# Side-chain changes in a minibinder against a Nocardia DUF3558 protein

A loop tyrosine, set directly beside a glutamate, marked the binding site on the target, a DUF3558 domain-containing protein from Nocardia. An 88-residue minibinder laid its β-sheet across this site and paired with a target strand through backbone hydrogen bonds. All structures and binding outcomes described here were computed predictions, and none was measured experimentally.

Target sequence: MTDPKLQPPPQDNQYTQATARPKVVFDPCTWISDADIELTGFQPESRKRGADLVAEYTFLTCDFRTTDQTMSLGLDSGNITWEENLRKNGEWLEPTTVNGRQAGFVNGEPGSENDCSVHLLTKVGVVFVRTHSLSLGQRQNLDPCANIMEIASVVEKSIGKEN

Starting binder: RRRRRRRRRRRLRLIAESDFGTAVYRYIDDDGNRYHLEFDKEGDGYRLKLVHNSNVYSFSNFSEEEIEAPEEIVEEIIEEIEEEEEEE

Computed backbone of the complex, before any changes:
């Protein structure tokens, strides 16, 4: 993936020198192929790097949309620990596995009715797989959770067994 | 005029918090674009940090009241960043 707009920011800046957290390895915007994005049902051409964060925490991001503009897919790869993740999401997180990887299905948080997510444990942190029903999808009452486990399975394969 | 219901969707969510007062939020705008922002204590206030299009941004002097309900501030900052990037 060589598009300059899709490349991740450097993880060495004045704000990262104070953190003991490991660098994020999996970059969702450059590691997942167009073919794999197609398998998730999202449009590869809509691939867009989100507003990353590189400070005490690092979150690398990528966004996609369906061709009919009913759903968005938001992928985050962060160095938040699983313990921190459970502290913030545990009330709505159901433990599960994805391709043998420790994971959590997250749904039901008040105020997040148009979102559904799967959190995937990595060696350096957590990968977030989030679907969101856009305005058009909301008018159609589309369920953001309908395909999320399949989408997470595709994403997980791009993370790599060593991460 | 802005509808009250949009604020109840909680487009800004706290997703991480350290023992030292660092807080990370995820913001999702009306178009579904997602942003990650970190607030750190700095003196009597807070500093906001984010990266957008490989540019590192930092804004200081946020009050505790502002960071307890940061949605409007985050929207203003993202708009300002996008304007700044268009000018370059």
């Amino acid at each position: 993936m060589t598009d300059p707009k899709l490349q991740p920011p450097p993880q060495d800046n004045q704000y990262t020198q104070a953190t003991a957290r490991p660098k994020v390895v999996f970059d969702p915007c450059t590691w997942i192929s167009d073919a794999d994005i197609e398998l998730t049902g999202f449009q590869p051409e809509s691939r867009k790097r989100g507003a990353d964060l590189v400070a005490e925490y690092t979150f690398l991001t990528c966004d996609f949309r369906t061709t009919d503009q009913t759903m968005s897919l938001g992928l985050d790869s962060g160095n938040i620990t699983w313990e921190e993740n459970l502290r913030k999401n545990g009330e709505w997180l159901e433990p599960t596995t994805v391709n043998g990887r420790q994971a959590g299905f997250v749904n039901g948080e008040p105020g997040s009715e148009n979102d559904c997510s799967v959190h995937l444990l990595t060696k350096v942190g957590v990968v977030f797989v989030r679907t969101h029903s856009l305005s058009l999808g909301q008018r159609q009452n589309l369920d953001p959770c309908a395909n999320i486990m399949e989408i997470a399975s595709v994403v997980e394969k791009s993370i790599g067994k060593e991460n | 005029r802005r509808r009250r219901r949009r604020r109840r969707r909680r487009r800004l969510r706290l997703i991480a918090e350290s023992d030292f007062g660092t807080a990370v939020y995820r913001y999702i705008d009306d178009d579904g674009n997602r942003y990650h922002l970190e607030f750190d204590k700095e003196g009597d206030g807070y500093r906001l940090k984010l990266v957008h299009n490989s540019n590192v941004y930092s804004f200081s002097n946020f009050s505790e009241e502002e960071i307890e309900a940061p949605e409007e501030i985050v929207e203003e900052i993202i708009e300002e960043i996008e304007e700044e990037e268009e000018e370059e």

Each trial made one change to the parent sequence, meaning the best design up to that point, and was judged against it.

## 1. Glu38Ser

Glu38Ser decreased predicted affinity and was discarded. From the binder's third strand, Glu38 had rested against target Leu53, Ala55 and Glu56 and hydrogen-bonded to the backbone of Glu56 and Tyr57. Serine only grazed Leu53. It was probably too short to reach the loop backbone, and a new contact between binder Ser18 and target Tyr57 did not compensate.

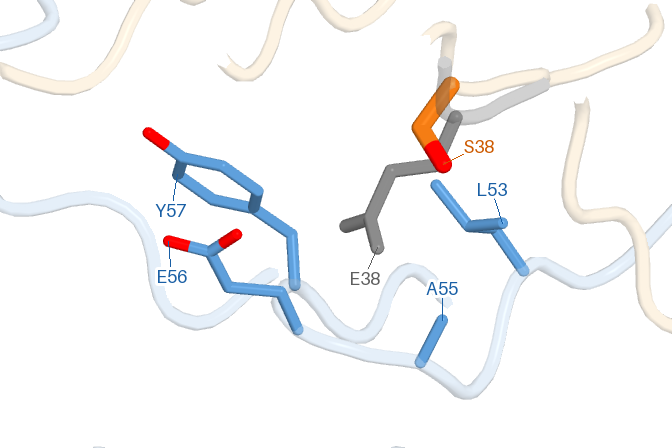
Glu38Ser, with the old side chain in gray, the new one in orange, and target Leu53, Ala55, Glu56 and Tyr57 in blue. In every panel, a dashed line is a polar contact in that particular model; some don't hold up in repeat predictions, and the text doesn't count them.

## 2. Thr22Arg

Thr22Arg brought a large predicted loss. The threonine, on the second strand, had lain against target Glu56 and Tyr57 and hydrogen-bonded to the glutamate. Arginine could in principle pair with that acid, but the variant could not be placed confidently on the target. The position may have lacked room for so long a side chain.

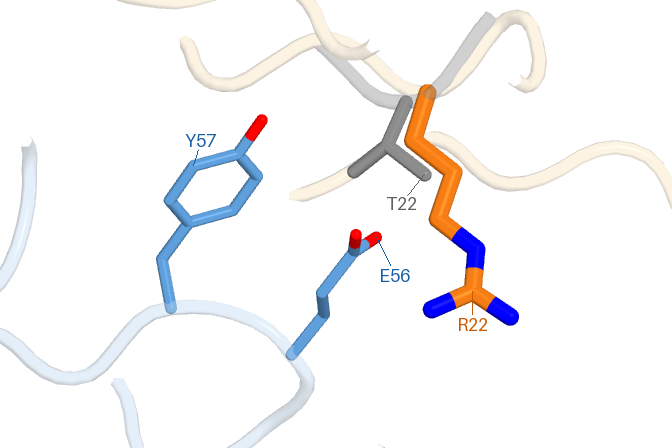
Thr22Arg beside target Glu56 and Tyr57.

## 3. Arg13Gln

Arg13Gln left predicted affinity about level and was not kept. The first-strand arginine had formed a salt bridge with target Glu109 and a hydrogen bond with Ser112, whereas glutamine merely brushed Ser112. Because the arginine also lay near target Arg130, relief of charge repulsion may have offset the lost bonds.

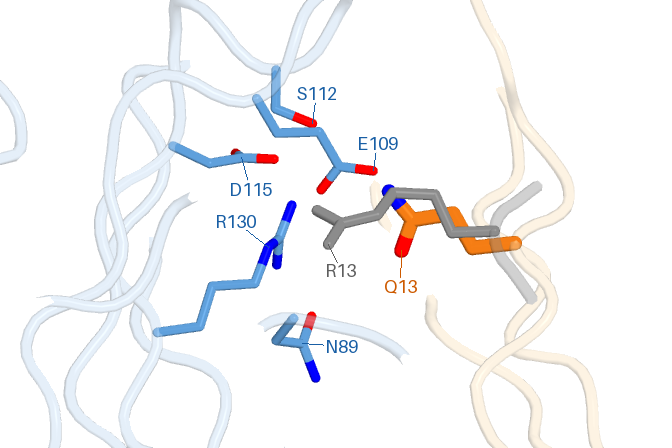
Arg13Gln with target Asn89, Glu109, Ser112, Asp115 and Arg130.

## 4. Val24Ile

Val24Ile was computed to be unfavorable. On the second strand, valine had nestled among target Leu53, Tyr57 and Phe59. The isoleucine variant gave no reliable binding geometry, so its contacts were unknown. Since both side chains are hydrophobic and β-branched, the likely difficulty was an extra methylene group in an already snug patch.

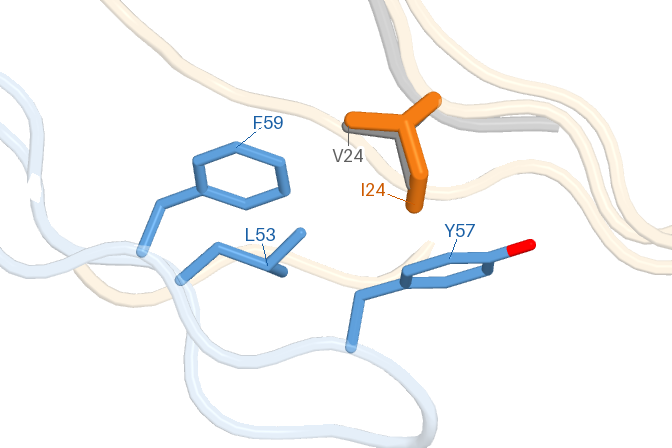
Val24Ile among target Leu53, Tyr57 and Phe59.

## 5. Glu38Val

With Glu38Val, predicted affinity decreased sharply, and the binder's placement became uncertain. A valine side chain cannot accept the hydrogen bonds that glutamate received from the backbone of target Glu56 and Tyr57. Together with the serine result, this suggested that neither a small polar group nor a hydrophobic one could replace the long, acidic side chain.

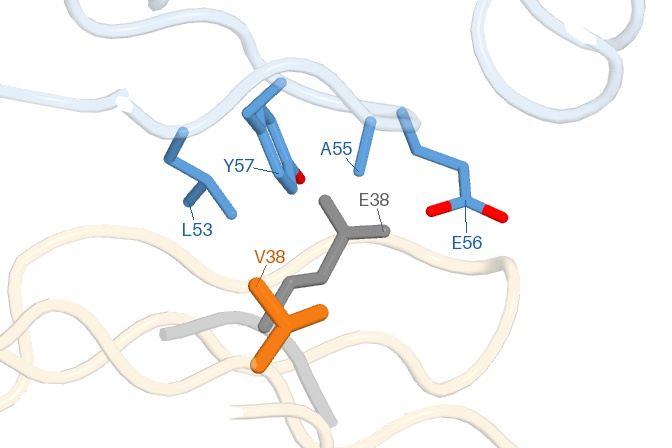
Glu38Val near target Leu53, Ala55, Glu56 and Tyr57.

## 6. Lys49His

Lys49His produced a predicted gain and entered the parent sequence. At this fourth-strand position, both residues lay against target Tyr15 and Ala55. Nearby, binder Val51, His52 and Val56 lost their respective contacts with target Val54, Ala51 and Tyr15, so the contacts alone did not explain the gain. The compact ring may have occupied the same surface at a lower cost in flexibility than lysine.

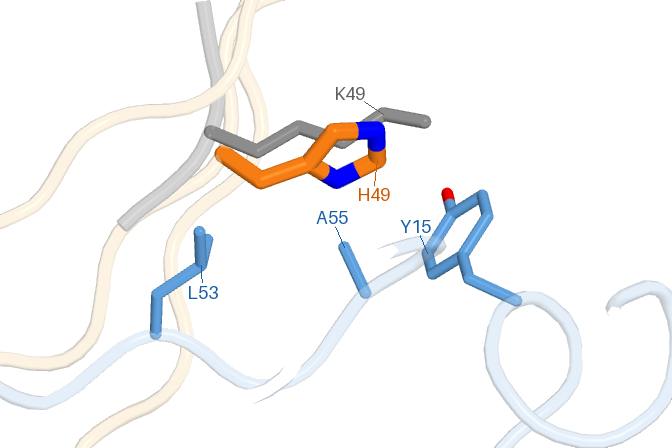
Lys49His with target Tyr15, Leu53 and Ala55.

## 7. His49Tyr

His49Tyr was expected to hurt binding, so histidine stayed. Tyrosine still touched target Tyr15 and Ala55, while Tyr15 gained a contact with binder Val56 and lost one with binder Arg47. The larger ring plausibly fitted this surface less well, and aromatic character alone did not appear sufficient.

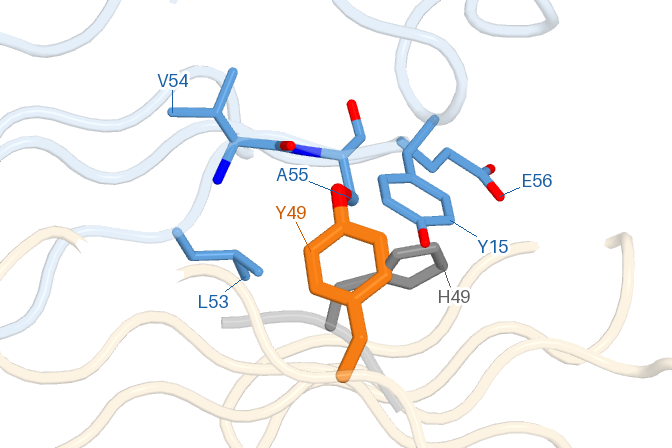
His49Tyr beside target Tyr15 and the stretch from Leu53 to Glu56.

## 8. Asp31Ala

Asp31Ala was computed to be neutral and was not adopted. This binder loop residue made a backbone hydrogen bond to target Arg65, which alanine preserved. Binder Arg13 also switched its hydrogen bond from target Asn89 to Ser112. The aspartate's carboxylate seemed dispensable, as would be expected for a contact made through the main chain.

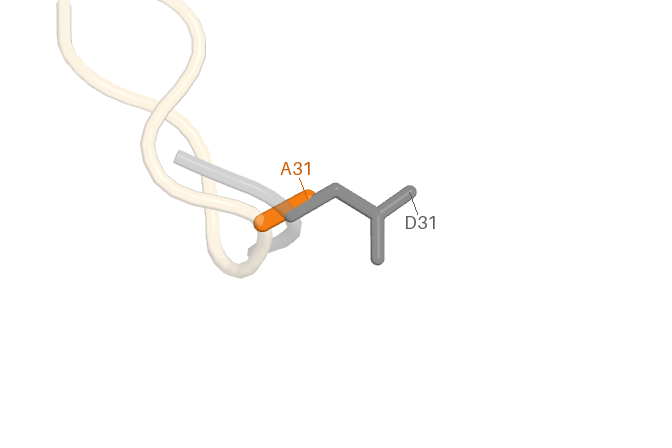
Asp31Ala, with no target residue near enough to be drawn.

## 9. Leu37Arg

A large predicted loss followed Leu37Arg. The third-strand leucine had made only marginal contact with target Leu53, and the arginine variant had no dependable docked structure. So faint a contact could not account for the loss. One possibility was that leucine supported the binder's own fold, which a charged replacement disturbed.

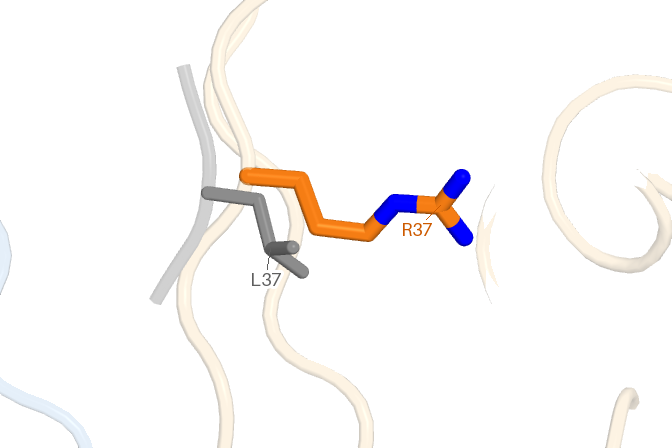
Leu37Arg, shown without target residues because none lay close enough.

## 10. His49Val

His49Val made no appreciable difference to predicted affinity, and histidine was retained. Valine kept the contacts with target Tyr15 and Ala55. Binder Val51 regained target Val54, and binder Val56 and Ser58 added interactions with Tyr15, while binder Arg13 lost its hydrogen bond to target Asn89. With histidine and valine both ahead of lysine and tyrosine, compactness appeared to matter more here than a ring.

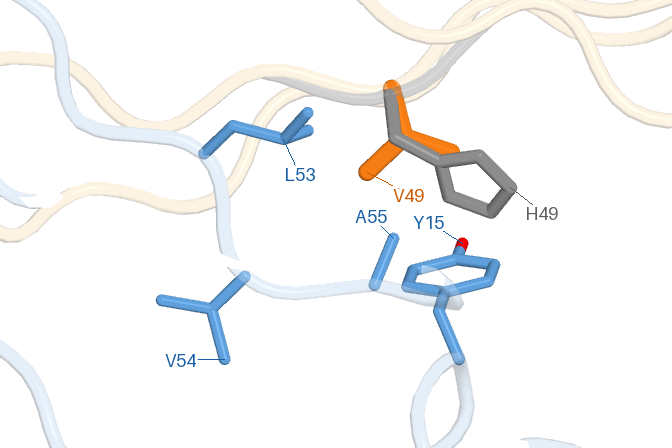
His49Val with target Tyr15, Leu53, Val54 and Ala55.

## 11. Arg47Phe

Predicted affinity held steady with Arg47Phe, which was set aside. Arginine had leaned on target Tyr15 from the fourth strand, but phenylalanine found no lasting target contact. Elsewhere, binder His52 came to touch target Ala51. The arginine contact was probably peripheral, and placing an aromatic residue near the tyrosine did not produce stacking.

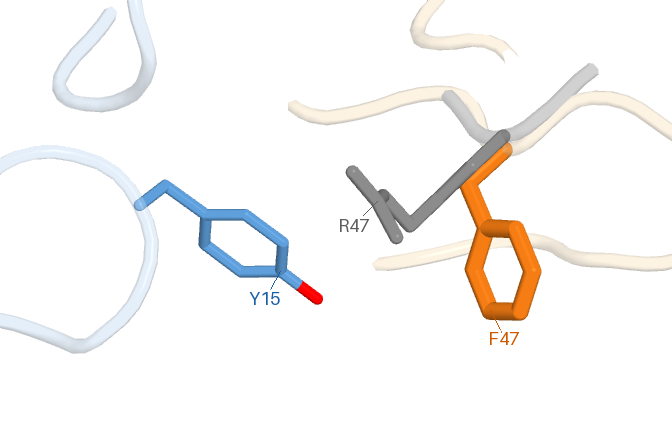
Arg47Phe near target Tyr15.

## 12. Leu14Asp

Leu14Asp yielded neither a predicted gain nor a loss, leaving the parent sequence as it was. Leucine, on the first strand, had rested against Lys88 in a target helix. Aspartate kept that contact and added a salt bridge, while binder Arg13 traded target Asn89 for Ser112 as its hydrogen-bond partner. Surface ion pairs often barely repay the cost of shedding water, which may have applied here.

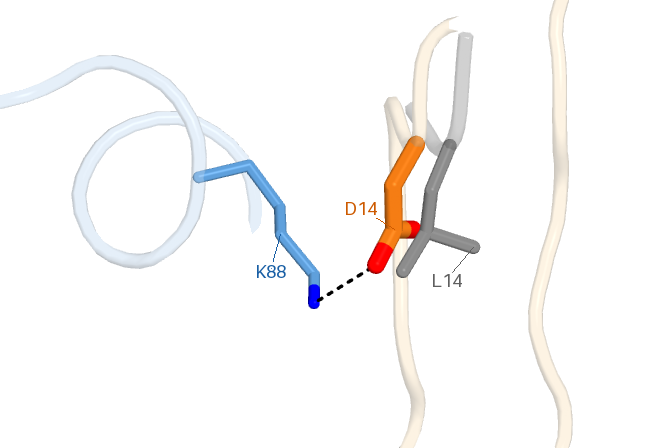
Leu14Asp beside target Lys88.

## 13. Ser18Asp

Ser18Asp increased predicted affinity and was carried forward alongside His49. The first-strand serine had touched target Tyr57 and made a backbone hydrogen bond to it. Aspartate lost both interactions and sat near the like charge of target Glu56. Binder Thr22 also lost its hydrogen bond to Glu56.

These contacts did not explain the gain. The benefit may have been indirect, since the charge of binder Glu38 no longer lay close to that of target Glu56, and binder Ser58 settled against target Tyr15.

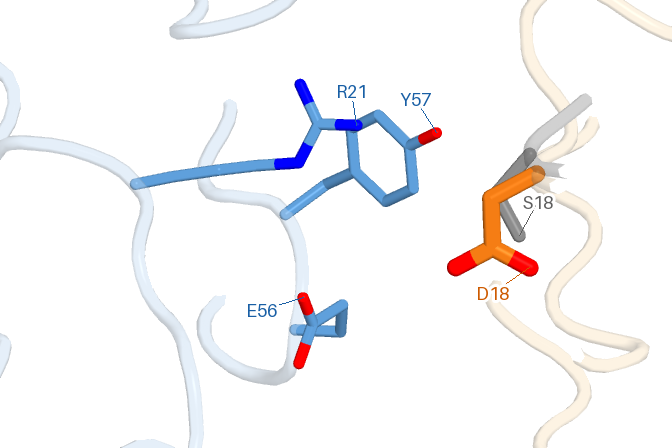
Ser18Asp with target Arg21, Glu56 and Tyr57.

## 14. Glu38Gln

Glu38Gln was computed to be strongly unfavorable. Glutamine kept the hydrogen bonds to the backbone of target Glu56 and Tyr57 and added one to Glu56, but no longer touched Ala55. Binder Thr22, Val51 and Ser58 lost their respective packing against target Glu56, Pro9 and Tyr15, and binder Asp40 came near the like charge of Glu56.

All the replacements tried at position 38 had removed its carboxylate. A charged acceptor generally holds backbone NH groups more tightly than a neutral amide does, so the target loop probably required charge as well as reach.

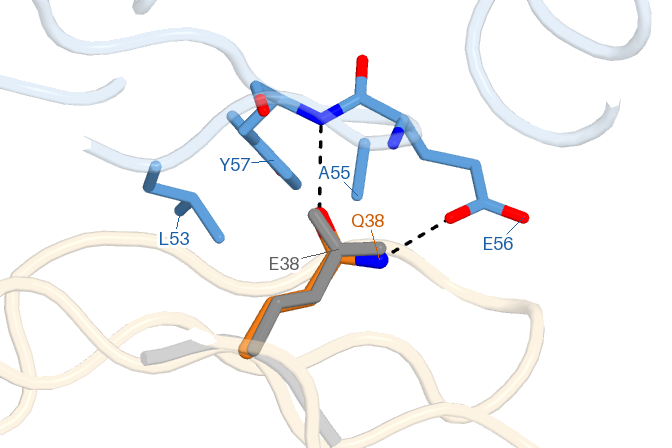
Glu38Gln against target Leu53, Ala55, Glu56 and Tyr57.

## 15. Arg34Val

Arg34Val gave a large predicted gain and was kept. From the third strand, arginine had formed salt bridges with target Asp63 and Asp76, hydrogen-bonded to the backbone of Cys62 and Leu75, and touched Gly74. Valine gave these up, retained the main-chain pairing with target Ala51, and fitted against Thr61 and Asp63.

Around it, binder His36 gained a hydrogen bond to target Thr61, and binder Arg26 and His52 gained packing against target Arg130 and Ala51, respectively. Burying the long, charged arginine may have cost more than its bonds returned. Valine, which favors β-strands, may also have let the sheets sit closer together.

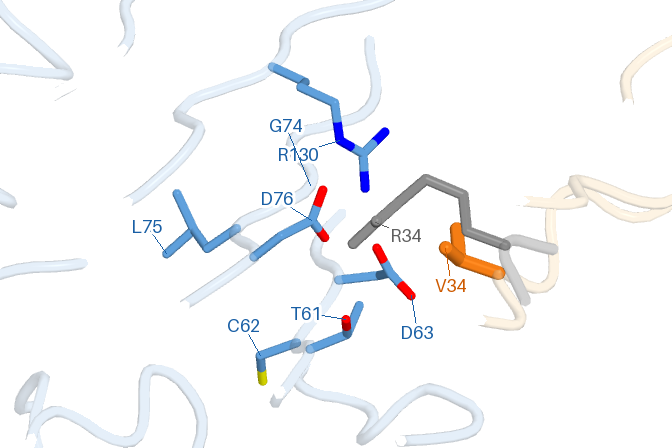
Arg34Val with target Thr61, Cys62, Asp63, Gly74, Leu75, Asp76 and Arg130.

## What the predictions favored

The best design combined Lys49His, Ser18Asp and Arg34Val. Its interface was modelled confidently, and its predicted binding was far better than that of the starting binder.

Final binder: RRRRRRRRRRRLRLIAEDDFGTAVYRYIDDDGNVYHLEFDKEGDGYRLHLVHNSNVYSFSNFSEEEIEAPEEIVEEIIEEIEEEEEEE

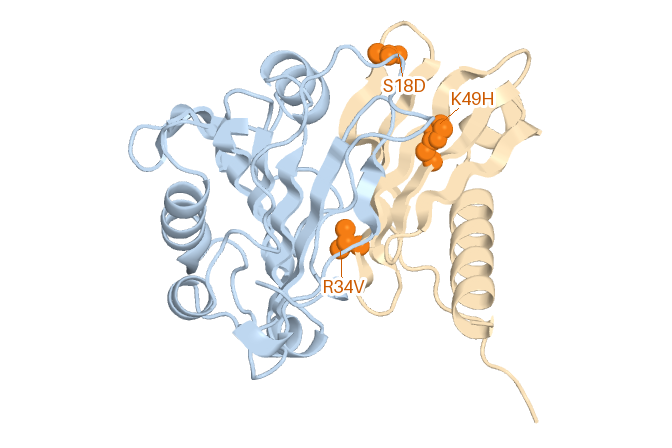
The final complex, with the target in pale blue, the binder in pale orange, and side chains differing from the start as orange spheres.

The predictions favored a binder whose positions 34, 36 and 51 paired through the backbone with target Ala51 and Asp52, with glutamate at 38 holding the backbone of target Glu56 and Tyr57. Around this core they preferred compact binder side chains: threonine at 22 against that loop, valine at 24 in the hydrophobic patch, valine at 34 against target Thr61 and Asp63, and histidine or valine at 49 beside target Tyr15. Aspartate was preferred to serine at 18, for less certain reasons.

Binder positions 13, 14, 31 and 47 tolerated the one change tried at each, and salt bridges were a poor guide to predicted affinity. The predictions argued against replacing Glu38, enlarging Val24, using lysine or tyrosine at 49, and placing arginine at 22, 34 or 37.